# Binder variants against riboflavin kinase

The target is riboflavin kinase from Candidatus Nanohaloarchaea.

Target sequence: MKIEGNVFSGMNVAEEYLGMKQYQRKIKNITGFKPFPGTLNLRSNEEKVKNALNQVDSVRISSFSFEGKKYSGIDVYPATVQGHDAAVLRMDVTDYGPEVVEIAAKDKLRETLGIEDGDKVKVDLDDTFHDD

Starting binder sequence: SAAEKAKKAADEKMHAEKKAEMEGLLAEIMSAKSNSKEVKEKKAEAQKIAKKLEKLHASDDYSDEAQDKIDDLLIKLFRLRKEVRKAVREERQQ

Modelled complex:
Amino acid sequence: MKIEGNVFSGMNVAEEYLGMKQYQRKIKNITGFKPFPGTLNLRSNEEKVKNALNQVDSVRISSFSFEGKKYSGIDVYPATVQGHDAAVLRMDVTDYGPEVVEIAAKDKLRETLGIEDGDKVKVDLDDTFHDD
Amino acid sequence: SAAEKAKKAADEKMHAEKKAEMEGLLAEIMSAKSNSKEVKEKKAEAQKIAKKLEKLHASDDYSDEAQDKIDDLLIKLFRLRKEVRKAVREERQQ
């Protein structure tokens, strides 16, 4: 139940949508944290990502309208990164391929963990029963 | 029209998927093996939430407002399942 990938800098709009009150409220309800308005992006292996996500639970945020614009739905996969609470976000509409993993967290993980582009990062998907 | 049929099918599929999600969450919560007051109270709360969801799923309301209510109730069930899992795990550690 782990995903591993290499950090890259994207052209994403995660800052805009994760800054929206509508997404932040629902993500906080799911994960317990209010997300930093940005994502840590990993490039991984498509089949490994698919297999890992199929083994864990997700919570859906439905699409919604705001000020006449439709905003996409998101599947939220609670996770941890090096002991920090996080979530993998899978948007219905994205410019990224399925091998890309977008990670939200309370803090900006790059700064908190000293992560740079190219670094290998592991994401532990939420398995609340693997506390050995 | 083809577009109208596709939208209706998508709305119906979305409702069916959310109903199945509710049923899965509720079934797991209710199957938890515990006699504790905490778990019994959480089971009762889950049943109340499921009744509210069933009323919303039975309506013809596909509006964003209705979907927001459904999502919030599903999130509550998701959290209840996590709490029940934790409570049962803690009981087994004693």

All structures and binding outcomes described here are computed predictions rather than measurements.

## Phenylalanine in place of Ile75

Phenylalanine in place of Ile75, in the binder's third helix, is predicted to weaken binding. Neither design has a reliable pose, so contacts cannot explain the cost of the larger, aromatic side chain. The starting design remains the parent, the best design so far and the basis for the next variant.

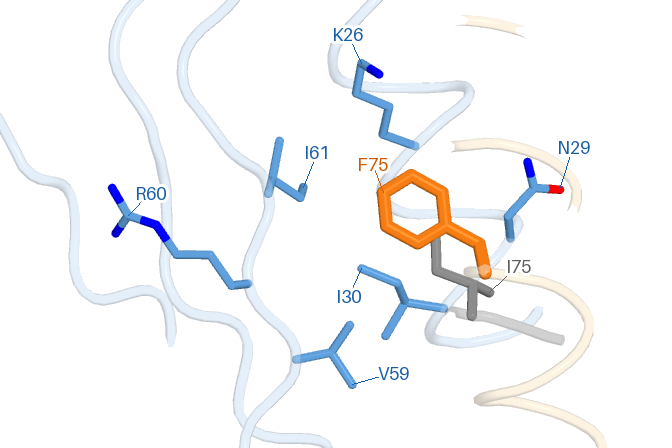
Phenylalanine (orange) in place of Ile75 (gray), with target residues including Lys26, Ile30 and Val59 (blue). These views use one predicted model apiece and draw its polar contacts as dashes; the text counts only contacts that most of the models share.

## Leucine in place of Ile75

With leucine in place of Ile75, predicted affinity is essentially unchanged. Moving the side chain's branch point leaves the binder's placement uncertain, and the mutation is not kept.

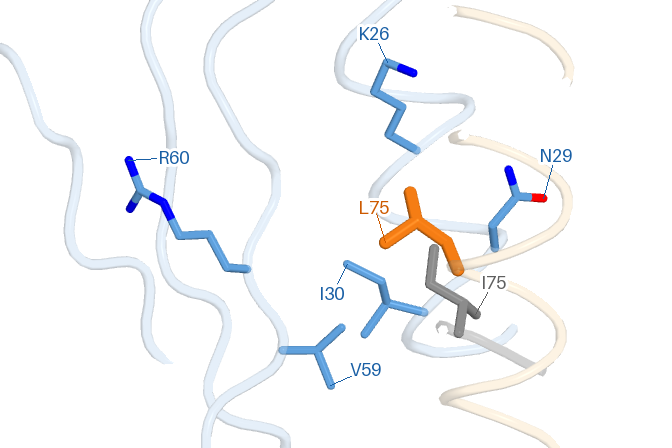
Leucine in place of Ile75, with target Lys26, Asn29 and Ile30.

## Aspartate in place of Glu21, histidine in place of Arg85

Aspartate in place of Glu21 and histidine in place of Arg85 are together predicted to improve binding. A well-defined pose emerges, in which His85, in the third helix, rests against target Phe129, while Asp21, in the first, makes no lasting contact with the target. Ring packing may help, but neither mutation is tested alone. Both pass into the new parent.

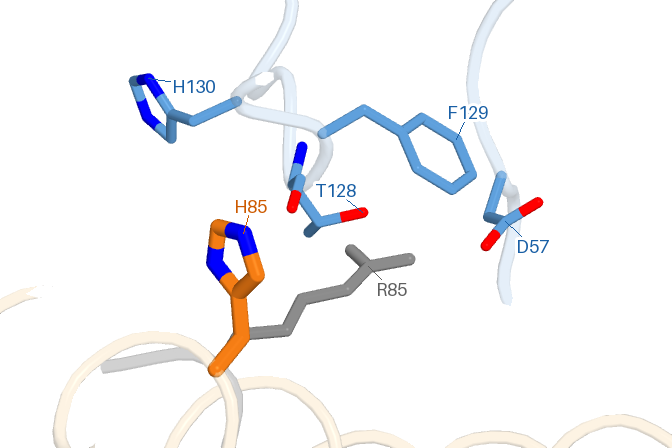
Histidine in place of Arg85, with target Asp57, Phe129 and His130.

## Leucine in place of Ile75, alongside Asp21 and His85

In this parent, leucine in place of Ile75 is predicted to destabilize the complex severely. Isoleucine lies against Lys26, Asn29 and Ile30 of a target helix, whereas the leucine variant cannot be placed reliably. Since the two are isomers, shape probably matters; the earlier neutral result may simply reflect a parent with no defined fit to lose. Ile75 stays.

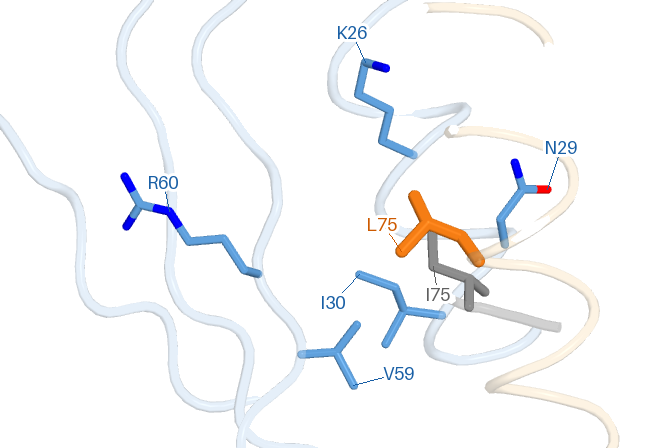
Leucine in place of Ile75, with target Lys26, Asn29, Ile30 and Val59.

## Lysine in place of Arg81

Lysine in place of Arg81 leaves predicted affinity about the same. Either third-helix residue forms a salt bridge with target Asp57, suggesting that positive charge is what counts. Lysine also touches target Phe129 without evident benefit, and the parent keeps arginine.

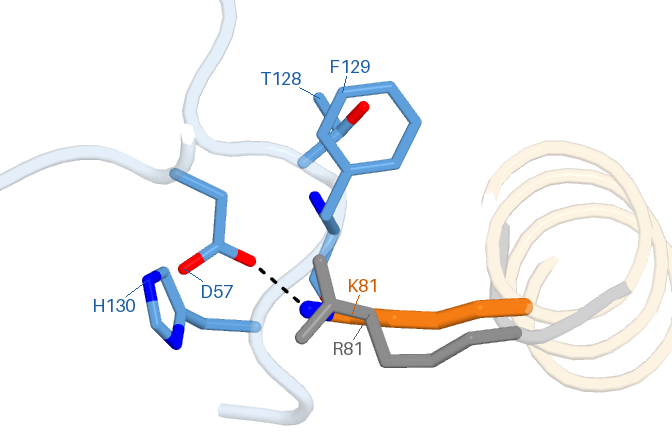
Lysine in place of Arg81, with target Asp57 and Phe129.

## Glutamine in place of Asp72

Predicted affinity is much lower with glutamine in place of Asp72. This third-helix aspartate forms a salt bridge with target Arg25, which a neutral amide cannot reproduce. The variant has no dependable pose and is discarded; the charge pair probably helps anchor the helix.

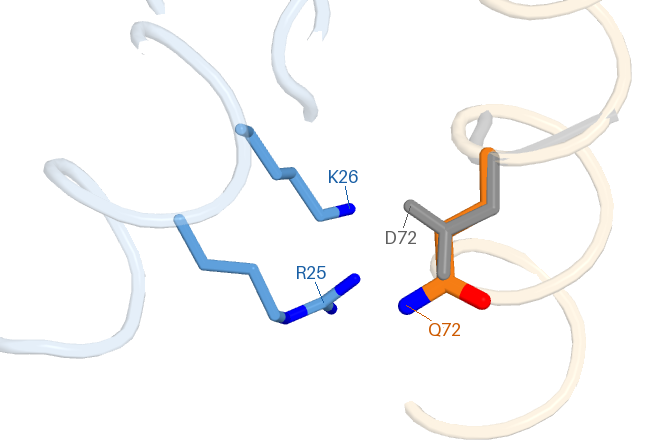
Glutamine in place of Asp72, overlaid on the parent's pose, with target Arg25 and Lys26.

## Asparagine in place of Phe78

Asparagine in place of Phe78 is predicted to impair binding greatly. The ring extends from the third helix onto target Val59 and Pro78, a nonpolar surface that a small polar side chain would likely cover poorly. The pose becomes uncertain, and Phe78 is retained.

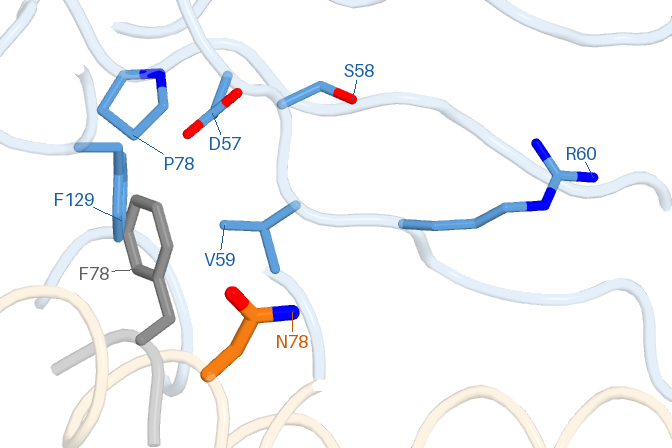
Asparagine in place of Phe78, with target Val59, Arg60 and Pro78.

## Arginine in place of Lys82

Arginine in place of Lys82 is predicted to strengthen binding greatly. The third-helix lysine forms a salt bridge with target Asp126. Arginine instead hydrogen-bonds to the backbones of target Asp57 and Asp126 and lies against target Asp57, Pro78, Asp127 and Phe129. Its broad guanidinium group, with several hydrogen-bond donors, seems suited to bridging these loops.

The binder also shifts, which may contribute. Its Met14 meets target Phe64, its Lys18 moves a hydrogen bond from target Ser62 to the Ser63 backbone, and its Asp64 trades a bond to the target Ser65 backbone for contact with Phe66. Binder Glu28 no longer sits near the like charge of target Asp57. This variant becomes the parent.

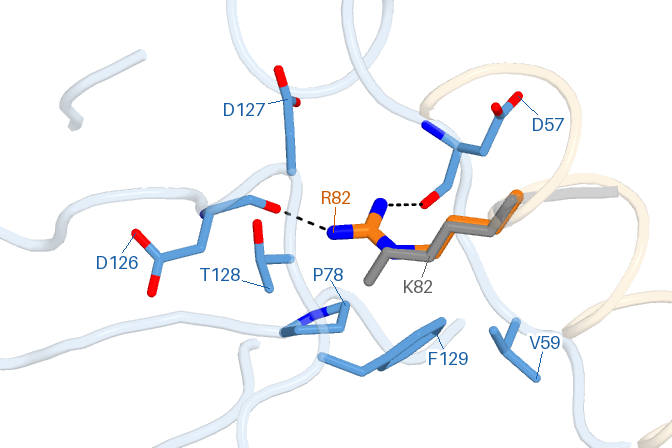
Arginine in place of Lys82, with the earlier binder overlaid on the new pose beside target Asp57, Pro78 and Asp126.

## Asparagine in place of Arg79

With asparagine in place of Arg79, in the third helix, predicted affinity is far lower. Asparagine preserves a hydrogen bond to the target Asn29 backbone but loses the packing against target Val59 and the salt bridge with target Asp131. The pose shifts, undoing the recent contact changes at binder Met14, Lys18 and Asp64. A new salt bridge from binder Asp68 to target Lys26 apparently cannot compensate, and the parent stands.

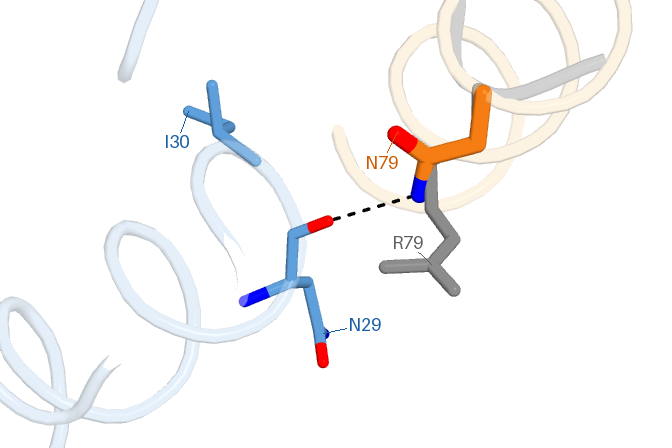
Asparagine in place of Arg79, with the earlier binder overlaid on the new pose beside target Asn29 and Ile30.

## Methionine in place of Asp11

Methionine in place of Asp11 is predicted to weaken binding sharply. The first-helix aspartate only grazes target Ser65, and methionine finds no stable partner on the target. Binder Gln67 loses its hydrogen bond to the target Ser65 backbone, suggesting an indirect effect, although the contacts hardly explain so large a loss. Asp11 stays.

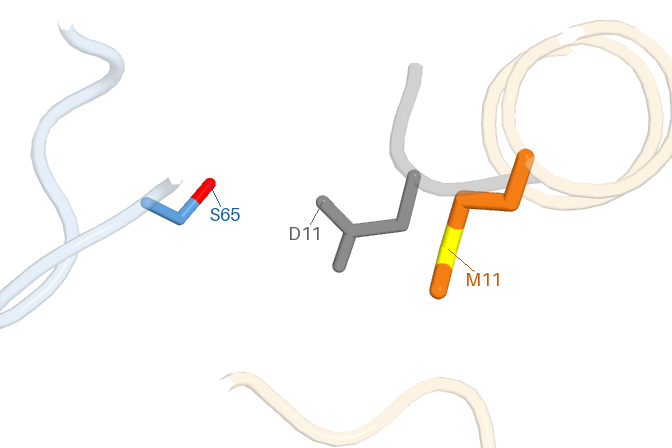
Methionine in place of Asp11, with target Ser65.

## Leucine in place of Arg79

Predicted affinity is higher with leucine in place of Arg79. Leucine keeps the contact with target Val59 while giving up the bonds to target Asn29 and Asp131, and binder Arg82 loses contact with target Asp127. Set beside the asparagine variant, this suggests that nonpolar packing against Val59 matters more here than either polar interaction. Leu79 is carried forward.

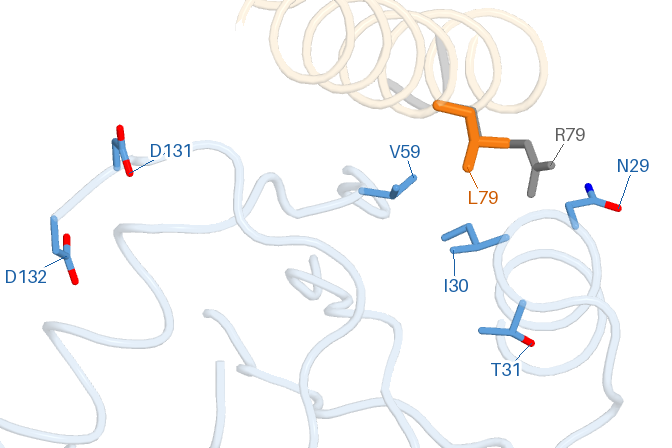
Leucine in place of Arg79, with target Asn29, Val59 and Asp131.

## Lysine in place of Met14

Lysine in place of Met14 is predicted to destabilize the complex. From the first helix, methionine nestles against target Ser63, Phe64 and Lys70, whereas lysine offers only a hydrogen bond to target Ser65. Lost packing, and perhaps repulsion from Lys70, may outweigh that bond. The mutation is dropped.

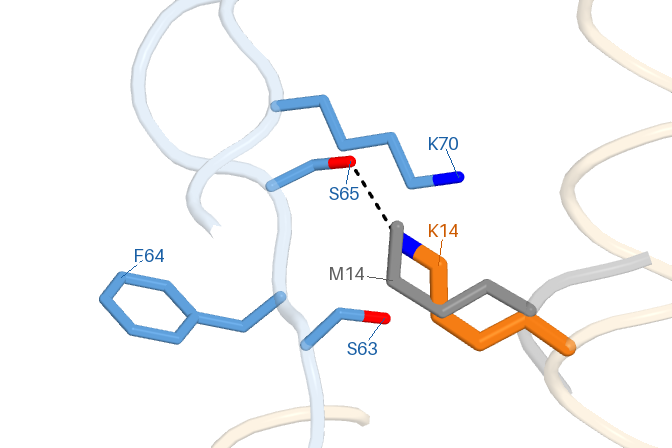
Lysine in place of Met14, with target Ser63, Phe64, Ser65 and Lys70.

## Arginine in place of Asp71

Arginine in place of Asp71 is predicted to impair binding severely. The third-helix aspartate forms a salt bridge with target Lys26, so reversing its charge probably turns attraction into repulsion. No reliable pose remains, and the parent is unchanged.

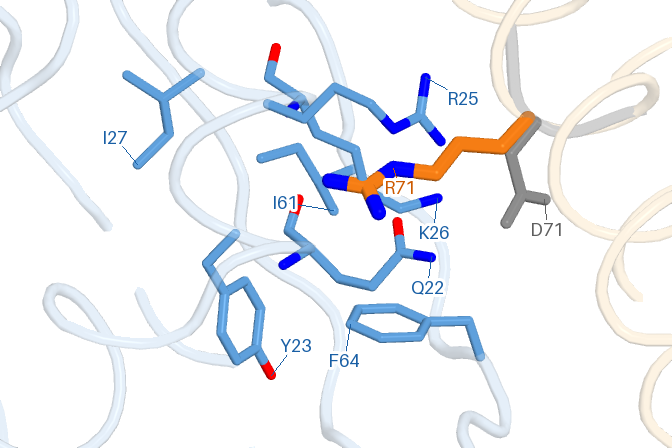
Arginine in place of Asp71, overlaid on the parent's pose, with target Gln22, Arg25 and Lys26.

## Proline in place of Asp72, tyrosine in place of Leu74

Predicted affinity is far lower with proline in place of Asp72 and tyrosine in place of Leu74. Proline removes the salt bridge to target Arg25 and may distort the third helix, while tyrosine adds bulk where leucine just brushes target Ser62. The pose is unresolved and the two effects cannot be separated. Neither mutation is kept.

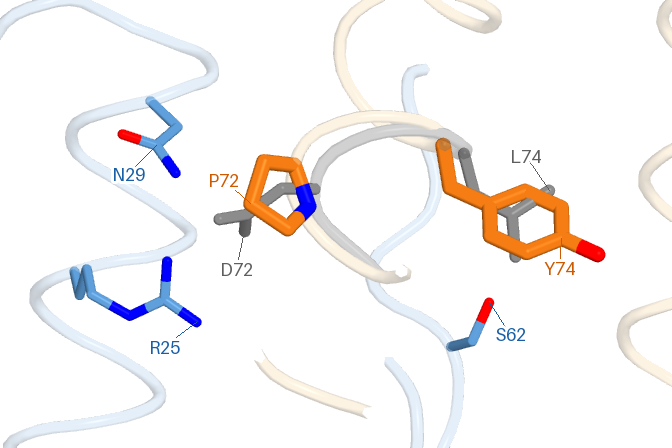
Proline in place of Asp72 and tyrosine in place of Leu74, overlaid on the parent's pose, with target Arg25, Asn29 and Ser62.

## Asparagine in place of Asp64

Asparagine in place of Asp64 makes little difference to predicted affinity. The third-helix aspartate rests on target Phe66 and hydrogen-bonds to the target Glu67 backbone. Asparagine only skims target Ser65 and Phe66, while binder Arg81 gains packing against target Asp57. The charge at position 64 appears dispensable, though the parent retains it.

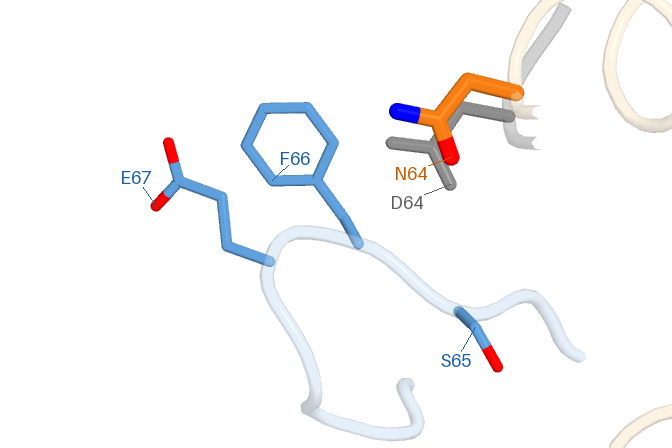
Asparagine in place of Asp64, with target Ser65, Phe66 and Glu67.

## Isoleucine in place of Leu74

Isoleucine in place of Leu74 is predicted to weaken binding. The faint contact with target Ser62 disappears, and binder Gln67 loses its packing against target Phe64 and Ser65. Branching close to the backbone may disturb how the third helix sits. Leu74 stays.

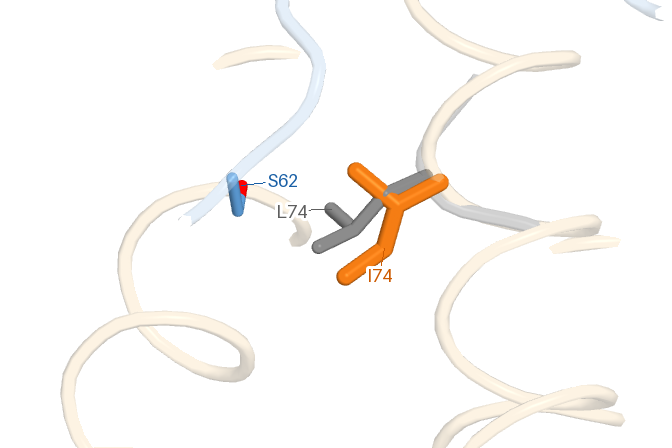
Isoleucine in place of Leu74, with target Ser62.

## The design with Asp21, Leu79, Arg82 and His85

The best design overall carries aspartate in place of Glu21, leucine in place of Arg79, arginine in place of Lys82 and histidine in place of Arg85. Its predicted affinity is much higher than the starting design's, and its modelled interface is well defined.

Final sequence: SAAEKAKKAADEKMHAEKKADMEGLLAEIMSAKSNSKEVKEKKAEAQKIAKKLEKLHASDDYSDEAQDKIDDLLIKLFLLRREVHKAVREERQQ

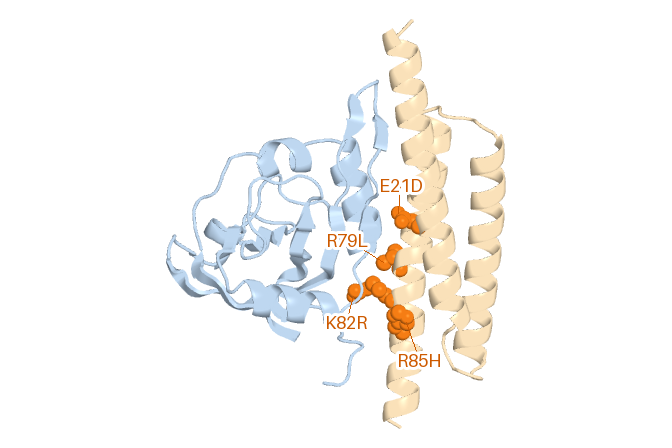
The final complex, with the target pale blue, the binder pale orange and side chains that differ from the start as orange spheres.

## What the predictions favor

The predictions favor an interface carried mainly by the binder's third helix. Acidic Asp71 pairs with target Lys26, and Asp68 and Asp72 with target Arg25. Nonpolar side chains follow: Ile75 against target Lys26 and Ile30, then aromatic Phe78 and aliphatic Leu79 against target Val59. Near target Asp57, the binder does best with either arginine or lysine at 81 and a backbone-bonding arginine at 82. Its His85 also bonds to Asp57, and its Arg89 pairs with target Asp127. Binder Met14, Lys18, Asp64 and Gln67 add packing and backbone hydrogen bonds along target Ser62 to Lys70.

In the binder, the predictions disfavor removing or reversing the charges at 71 and 72, placing asparagine at 78 or 79, and putting lysine at 14. They also counsel caution with changes that look harmless, such as exchanging leucine and isoleucine at 74 or 75, or replacing the peripheral Asp11 with methionine.